Student: Which surface of the target, a phage head-tail adapter protein from Loktanella sp. 3ANDIMAR09, does this nanobody cover?

The target is: MLSEEIAFYPLTGNTPDAARQKTTLRAVVRIGTGDNSSVTGGTSRGWGTRLSAGKGQAHVRRSGQVIPDFRKHDKVRLVDRVGQPFFEILTVHDGPSERIVLELGAT

The starting nanobody is: QVQLVESGGGLVQPGGSLRLSCAASGSSVSLDLMGWYRQAPGEQRESVASMTVKGTTLYADSVKGRFTISRDNAKNTVALQMNSLKPEDTAVYYCHAFRDTEDGYWQYWGQGTQVTVSS

Co-folded model of the target and the binder:
């Protein structure tokens, strides 16, 4: 499972949130391709269900890095991908597990 | 305010070439990344090529070896040389840029230019 760098943009009302800092962190990210086939190979099925086009998930490990305060409507940028696309955080799953899961939507 | 203006789209036969150009007008600010996305009807917009202000380039696998991105930082322009065009390259091509500063970040999109590769 390969992690990648993401840039995190904390926002309030679509403007930068002065109380929280922009930062970078590592996450395992999967982005939907719009392919509705039930078979995508073995790798993508190990980490969740098939994603719709323009949707994604980022899995953030708590250990080994400082975890910012993720909130709905904040944005992330996928630094290592072509175009360095921006995604909006739609949902934050911050339970007792080792990982935080961010549901992402294309912007 | 930054505005992105594309040019160079059109109709071309398979195997042909087109050169897209994009200029950022209205400011001399440095753009941290400039690049190109494309969108075919009914499809999600996908990134094709990008280039940072420091010259780092990335290409979608489907265009590697055929497309070349270049950038003039002083003029805030980016170009996409598209060679060996295929019918699957048919799409609206959008210029994209972003600027990331201590005070915020900004994304800019052009209006798009149609590229049609007709067999």
């Amino acid at each position: 499972m390969l992690s990648e760098e993401i840039a995190f943009y904390p926002l309030t009302g679509n403007t930068p949130d002065a109380a929280r800092q922009k930062t970078t962190l590592r996450a395992v990210v999967r982005i939907g391709t719009g392919d509705n086939s039930s078979v995508t190979g073995g790798t993508s099925r190990g980490w969740g269900t098939r994603l719709s086009a323009g949707k994604g998930q980022a899995h953030v490990r708590r250990s080994g890095q400082v975890i910012p305060d993720f909130r709905k409507h904040d944005k992330v940028r996928l630094v290592d991908r072509v175009g360095q696309p921006f995604f909006e955080i739609l949902t934050v799953h911050d339970g007792p597990s080792e990982r935080i899961v961010l549901e992402l939507g294309a912007t | 305010q930054v505005q992105l203006v594309e040019s160079g789209g059109g109709l071309v036969q398979p195997g042909g070439s087109l050169r897209l150009s994009c200029a950022a007008s209205g400011s001399s600010v440095s753009l941290d990344l400039m690049g190109w996305y494309r969108q075919a009807p009914g499809e999600q917009r996908e990134s094709v090529a990008s280039m940072t202000v420091k010259g780092t380039t990335l290409y979608a696998d489907s265009v590697k070896g055929r497309f070349t991105i270049s950038r003039d930082n002083a003029k805030n322009t980016v170009a996409l040389q598209m060679n060996s065009l295929k019918p699957e390259d048919t799409a609206v091509y959008y210029c994209h840029a972003f600027r990331d500063t201590e005070d915020g970040y900004w994304q800019y999109w052009g209006q798009g230019t149609q590229v049609t590769v007709s067999s």

Tutor: It covers strands bearing the target's Tyr9, Lys75, Arg77 and Phe86, and loops bearing Lys22 and Arg81 through Gln84. Numbering is sequential along each chain, with no antibody scheme. Every structure and outcome here is a prediction, with no measurement behind it. Each design is compared with its parent, the best one so far.

Student: In the binder's CDR3, Phe98 rests against the target's Arg77, Gln84 and Phe86. Asp100 packs and hydrogen-bonds with Tyr9 and forms salt bridges with Lys22 and Arg77. What do Phe98 to Pro and Asp100 to Glu do together?

Tutor: The design ranks far worse, with no reliable binding pose. Proline may distort the backbone, or the longer glutamate may overshoot its partners.

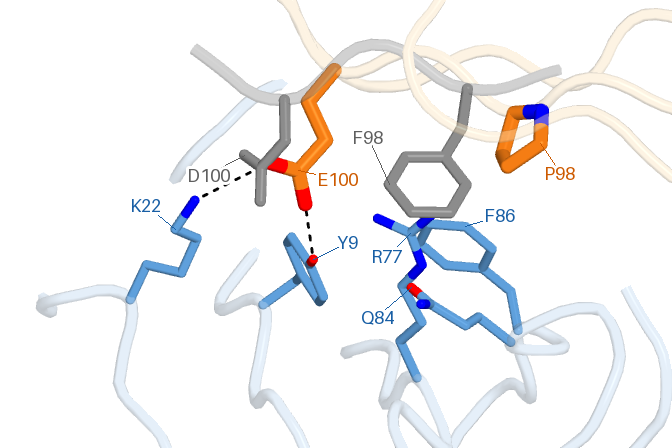
Phe98 to Pro and Asp100 to Glu by target Tyr9, Lys22, Arg77 and Phe86, with old side chains gray, new ones orange and target residues blue. These views use one predicted model apiece and draw its polar contacts as dashes; a bond that most other predictions lack is treated as absent in the text.

Student: The binder's Ser50, in CDR2, hydrogen-bonds to the target's Gly83 backbone. Its Tyr105, in CDR3, lies against Tyr9 and Phe86 and hydrogen-bonds to Lys75. What about Ser50 to Asp with Tyr105 to Arg?

Tutor: Predicted affinity is much lower, and the placement is uncertain. Aspartate normally cannot donate a hydrogen bond, and arginine brings positive charge toward Lys75. Either could be responsible.

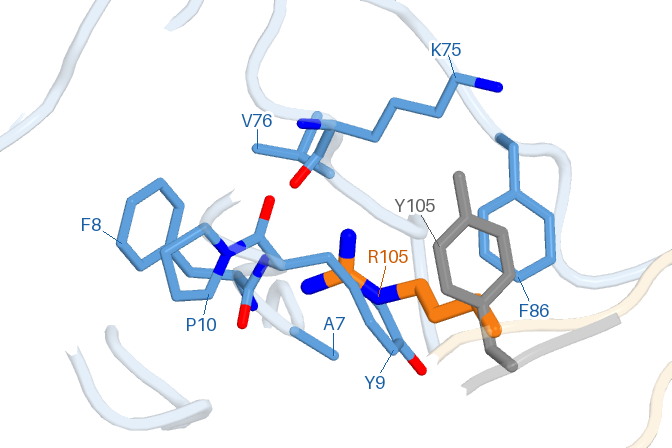
Tyr105 to Arg, laid onto the parent's pose, near target Tyr9, Lys75 and Phe86.

Student: Suppose the binder's Thr52, in CDR2, becomes Phe, and Asp100 becomes Gln. Thr52 only grazes the target's Gln84, while Asp100 engages Tyr9, Lys22 and Arg77.

Tutor: The modelled interaction gets much weaker, and no dependable pose emerges. Neutral glutamine cannot form the salt bridges, a plausible cause, though the bulky phenylalanine may also interfere.

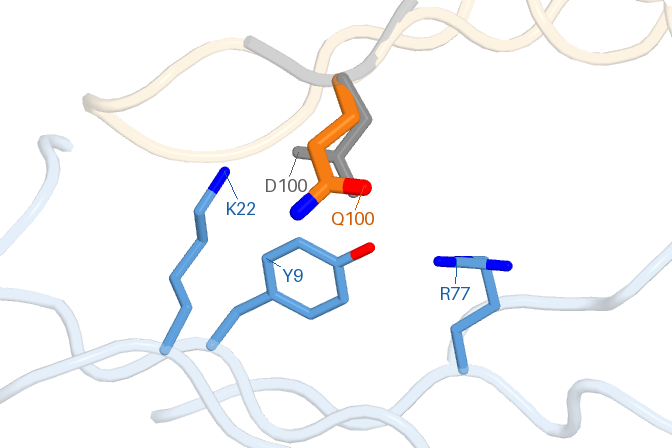
Asp100 to Gln, laid onto the parent's pose, with target Tyr9, Lys22 and Arg77.

Student: How about Phe98 to Tyr with Gly104 to Val? Phe98 meets the target's Arg77, Gln84 and Phe86, and Gly104 brushes its Pro16 and Lys22.

Tutor: That ranks far worse, without a trustworthy pose. The added hydroxyl may lack room, or valine may resist a backbone shape that glycine allows in CDR3.

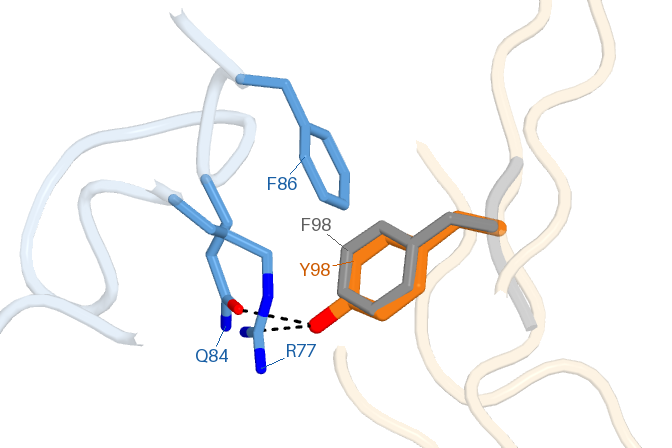
Phe98 to Tyr beside target Arg77, Gln84 and Phe86.

Student: The binder's Asp103 just reaches the target's Pro16, and Tyr105 contacts Tyr9, Lys75 and Phe86. What if both become Arg?

Tutor: Predicted affinity falls sharply, and the nanobody has no settled position. Adding positive charge opposite the target's Lys22, Lys75 and Arg77 probably causes repulsion, and the aromatic ring at 105 is lost too.

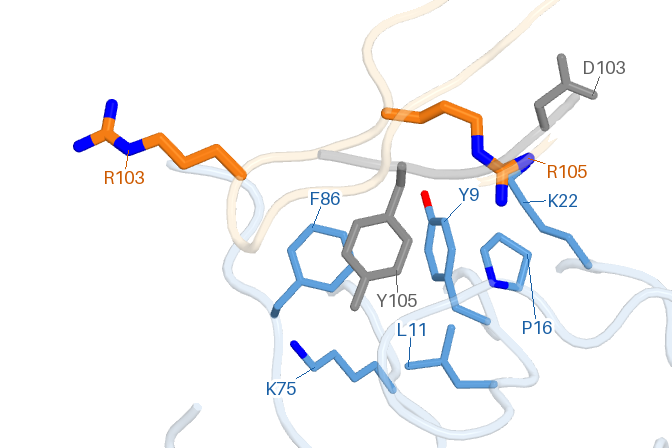
Asp103 to Arg and Tyr105 to Arg near target Tyr9, Pro16, Lys22, Lys75 and Phe86.

Student: And Asp103 to Tyr alone, at that same light contact with the target's Pro16?

Tutor: It ranks about the same, so the parent stays. Tyrosine also only skims Pro16, which suggests that this peripheral position does not need its negative charge.

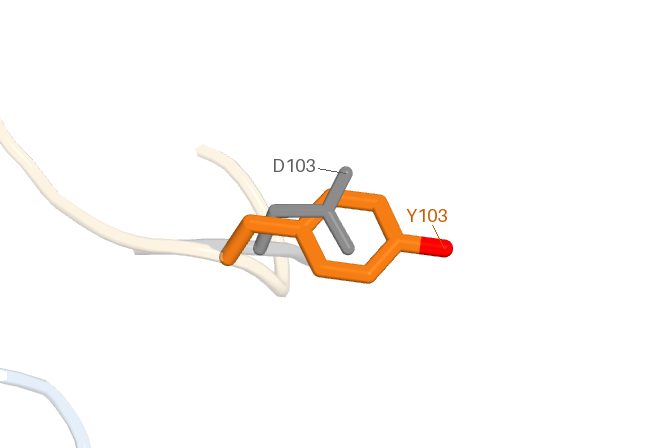
Asp103 to Tyr, with no target residue close enough to draw.

Student: The binder's Phe98 and Gln107, both in CDR3, lean on the target's Phe86, with Phe98 also against Arg77 and Gln84. What comes of Phe98 to Ile and Gln107 to Glu?

Tutor: The modelled interaction gets stronger, and both mutations enter the parent. Ile98 keeps Arg77 and Phe86 but gives up Gln84, while Glu107 still meets Phe86. Isoleucine may fit more comfortably, or glutamate may suit the positive surroundings, although it shows no salt bridge. Neither can take the credit alone.

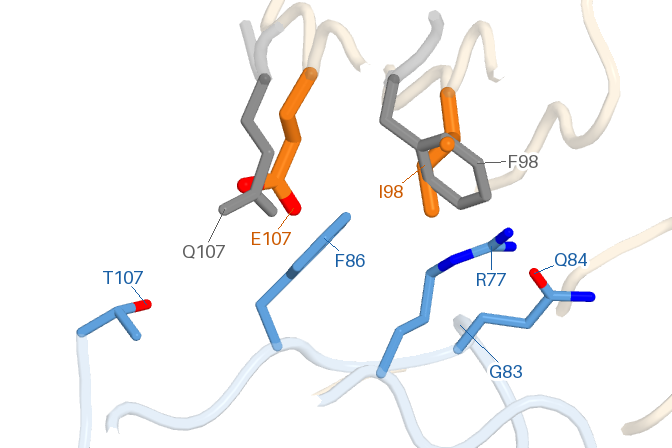
Phe98 to Ile and Gln107 to Glu with target Arg77, Gly83, Gln84 and Phe86.

Student: In CDR1, the binder's Leu33 covers the target's Gly83 and Gln84. What does Leu33 to Asn do?

Tutor: It ranks far worse. Asn33 retains Gln84 but loses Gly83, and the binder's framework Ser47 loses its hydrogen bond to the Gly83 backbone. Leucine's nonpolar bulk likely helps seat this target loop.

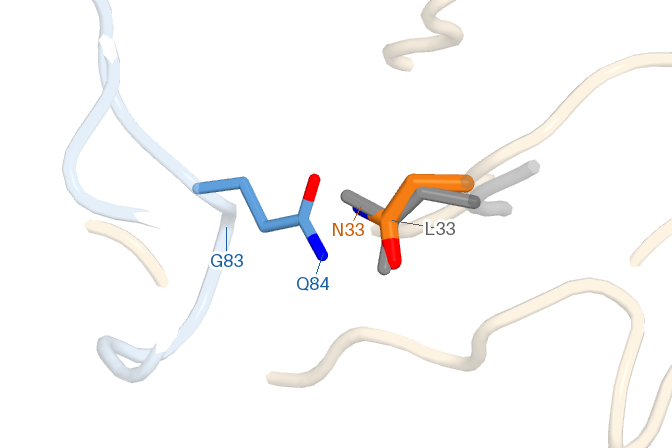
Leu33 to Asn beside target Gly83 and Gln84.

Student: The binder's Glu107 lies against the target's Phe86. How does Glu107 to Phe fare?

Tutor: Predicted affinity is much lower, with no convincing pose. An aromatic neighbor does not guarantee room for another ring. Both glutamine and glutamate are accommodated here, so the position may need a flexible, polar side chain.

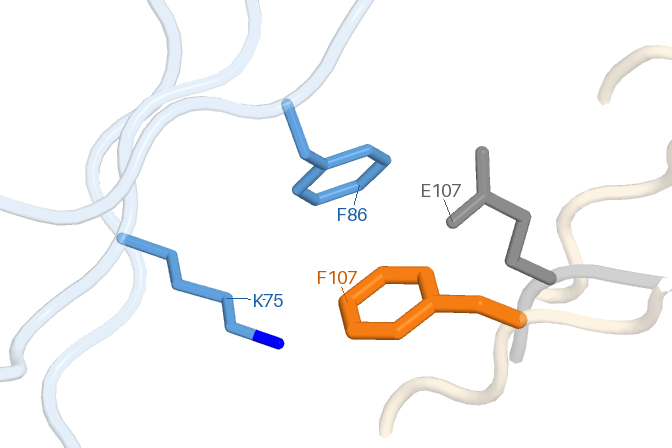
Glu107 to Phe near target Lys75 and Phe86.

Student: What about Ile98 to Leu with Asp100 to Gln? Ile98 contacts the target's Arg77 and Phe86, and Asp100 holds Tyr9, Lys22 and Arg77.

Tutor: The modelled interaction becomes far weaker, and the pose is unresolved. Lost salt bridges are again a suspect, but Asp100 to Gln always comes with another mutation, and leucine's different branching could matter.

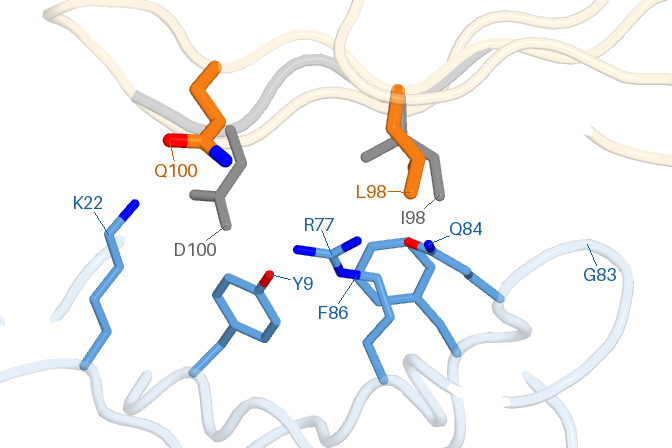
Ile98 to Leu and Asp100 to Gln, laid onto the parent's pose, with target Tyr9, Lys22, Arg77 and Phe86.

Student: The binder's Thr101, in CDR3, hydrogen-bonds through its backbone to the target's Lys22. What happens with Thr101 to Ile?

Tutor: Predicted affinity is essentially unchanged, and threonine stays. Ile101 makes the same backbone bond, so the hydroxyl appears dispensable.

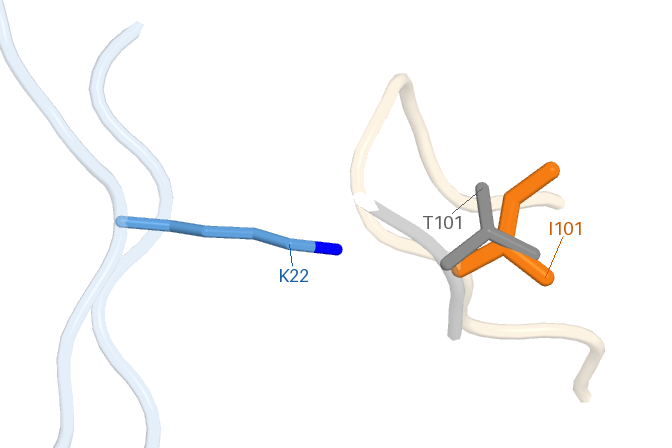
Thr101 to Ile beside target Lys22.

Student: And Tyr59 to Phe, where the binder's CDR2 lightly meets the target's Val82?

Tutor: It ranks level with the parent and is not adopted. Phe59 has the same faint contact, so this hydroxyl probably adds little either.

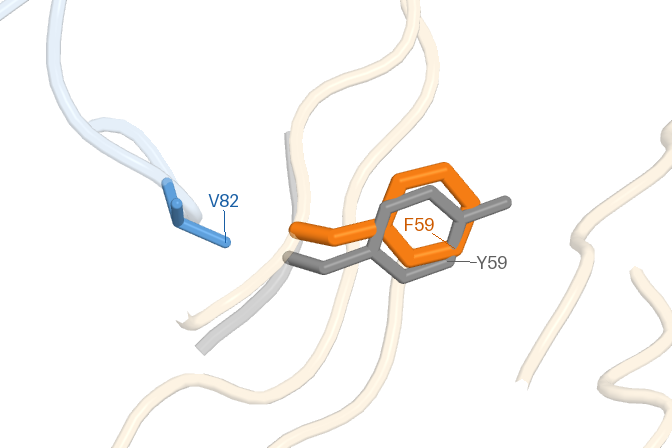
Tyr59 to Phe beside target Val82.

Student: Take Tyr59 to Asp with Gly104 to Glu. The old residues have only glancing contacts, Tyr59 with the target's Val82 and Gly104 with its Pro16 and Lys22.

Tutor: The design ranks far worse and cannot be placed reliably. As with valine at 104, a side chain may disturb the CDR3 turn, even one that could attract Lys22. Losing the ring at 59 could also unsettle the nanobody.

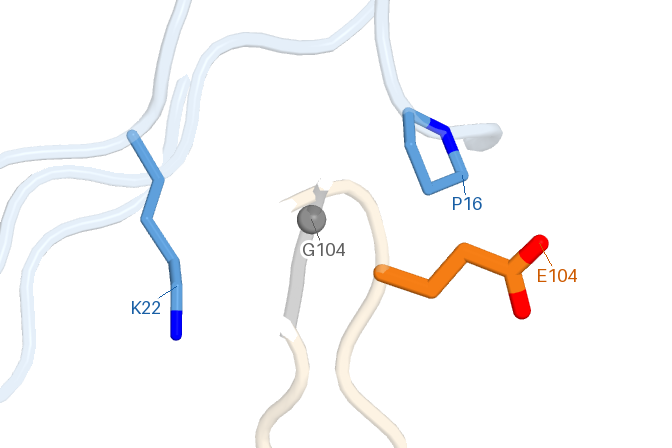
Gly104 to Glu near target Pro16 and Lys22.

Student: The binder's Thr57, in CDR2, has no lasting target contact, and Asp103 grazes the target's Pro16. What about Thr57 to Ala with Asp103 to Tyr?

Tutor: Predicted affinity is higher, and both are carried forward. Ala57 makes no steady contact and Tyr103 only brushes Pro16, so the contacts do not explain the gain. Tyr103 alone is neutral in an earlier parent, but that does not establish Ala57 as the cause.

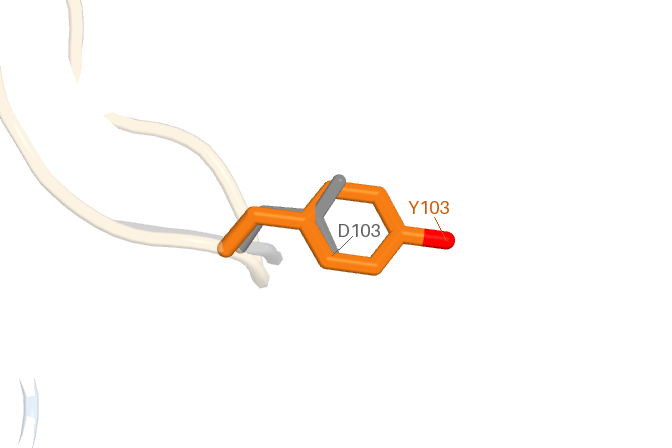
Asp103 to Tyr, with no target residue within drawing range.

Student: In this parent, Leu33 still rests on the target's Gly83 and Gln84. How does Leu33 to Asn fare here?

Tutor: It ranks worse, though by less than before. Asn33 touches only Gln84, and the binder's Ser47 again loses its bond to Gly83. The binder's Ile98 picks up Gln84, which may partly compensate, but leucine still seems the better fit.

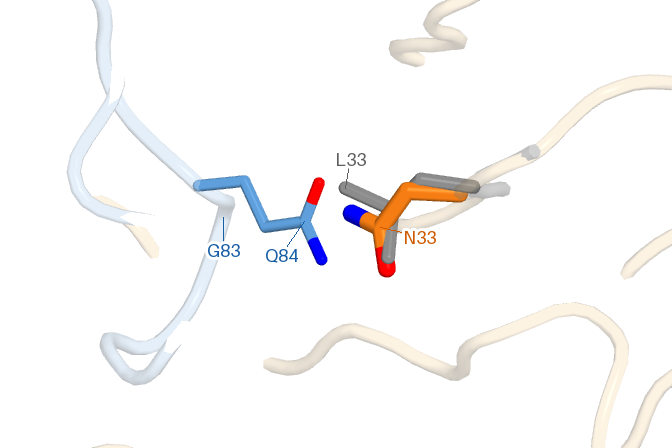
Leu33 to Asn with target Gly83 and Gln84.

Student: The binder's Arg99, in CDR3, has no persistent contact with the target. What does Arg99 to Lys do?

Tutor: The modelled interaction gets stronger, making this the new parent. Lys99 has no steady contact either, but its neighbors change. Tyr103 now packs against the target's Pro16, and the Gly104 backbone hydrogen-bonds to Lys22. Asp100 stops packing on Tyr9 but keeps its hydrogen bond and salt bridges. Lysine probably acts indirectly, letting CDR3 settle differently.

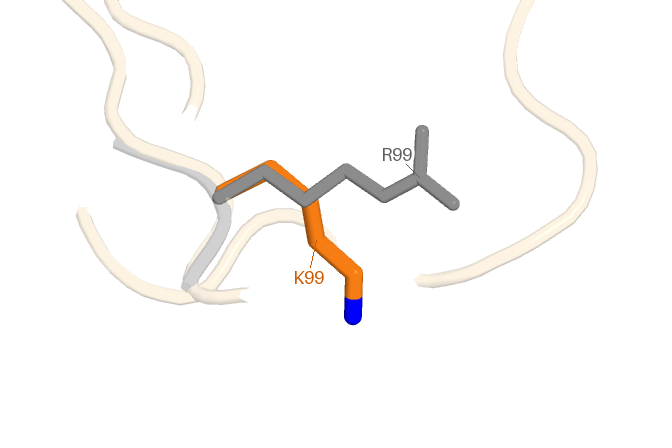
Arg99 to Lys, with no target residue near enough to show.

Student: Which design is best overall?

Tutor: That one, carrying Thr57 to Ala, Phe98 to Ile, Arg99 to Lys, Asp103 to Tyr and Gln107 to Glu. It ranks far better than the start, and its predicted interface is confident.

Its sequence is: QVQLVESGGGLVQPGGSLRLSCAASGSSVSLDLMGWYRQAPGEQRESVASMTVKGTALYADSVKGRFTISRDNAKNTVALQMNSLKPEDTAVYYCHAIKDTEYGYWEYWGQGTQVTVSS

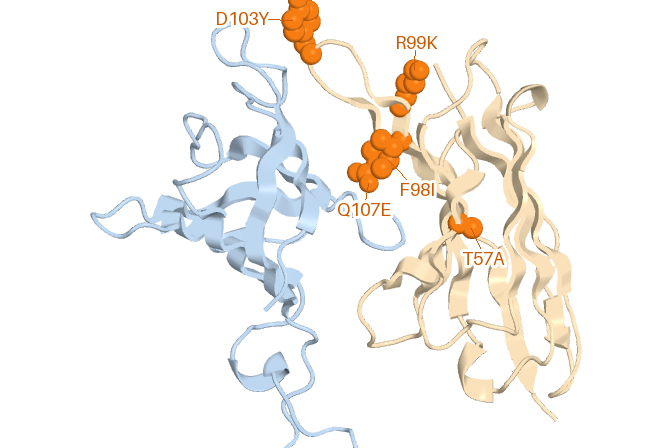
The whole final complex, with the target pale blue, the binder pale orange and side chains that differ from the start as orange spheres.

Student: So what does this target want from a binder?

Tutor: The predictions favor a close fit around the target's Val82 to Gln84 loop. The binder's nonpolar Leu33 and Leu58 pack there, while the hydroxyl-bearing Tyr37, Ser47 and Ser50 hydrogen-bond to its backbone.

In CDR3, they favor a short acid at 100 facing the target's Lys22 and Arg77, and tyrosine at 105 against Tyr9, Lys75 and Phe86. Nonpolar Ile98 and polar Glu107, favored as a pair, also meet Phe86. The backbones at 101 and 104 bond to Lys22, and Tyr103 covers Pro16, apparently helped by lysine at 99.

The clearest things to avoid are asparagine at 33 and phenylalanine at 107. The predictions also disfavor replacing Asp100 or Gly104 and putting arginine at 105, though those warnings rest only on paired mutations.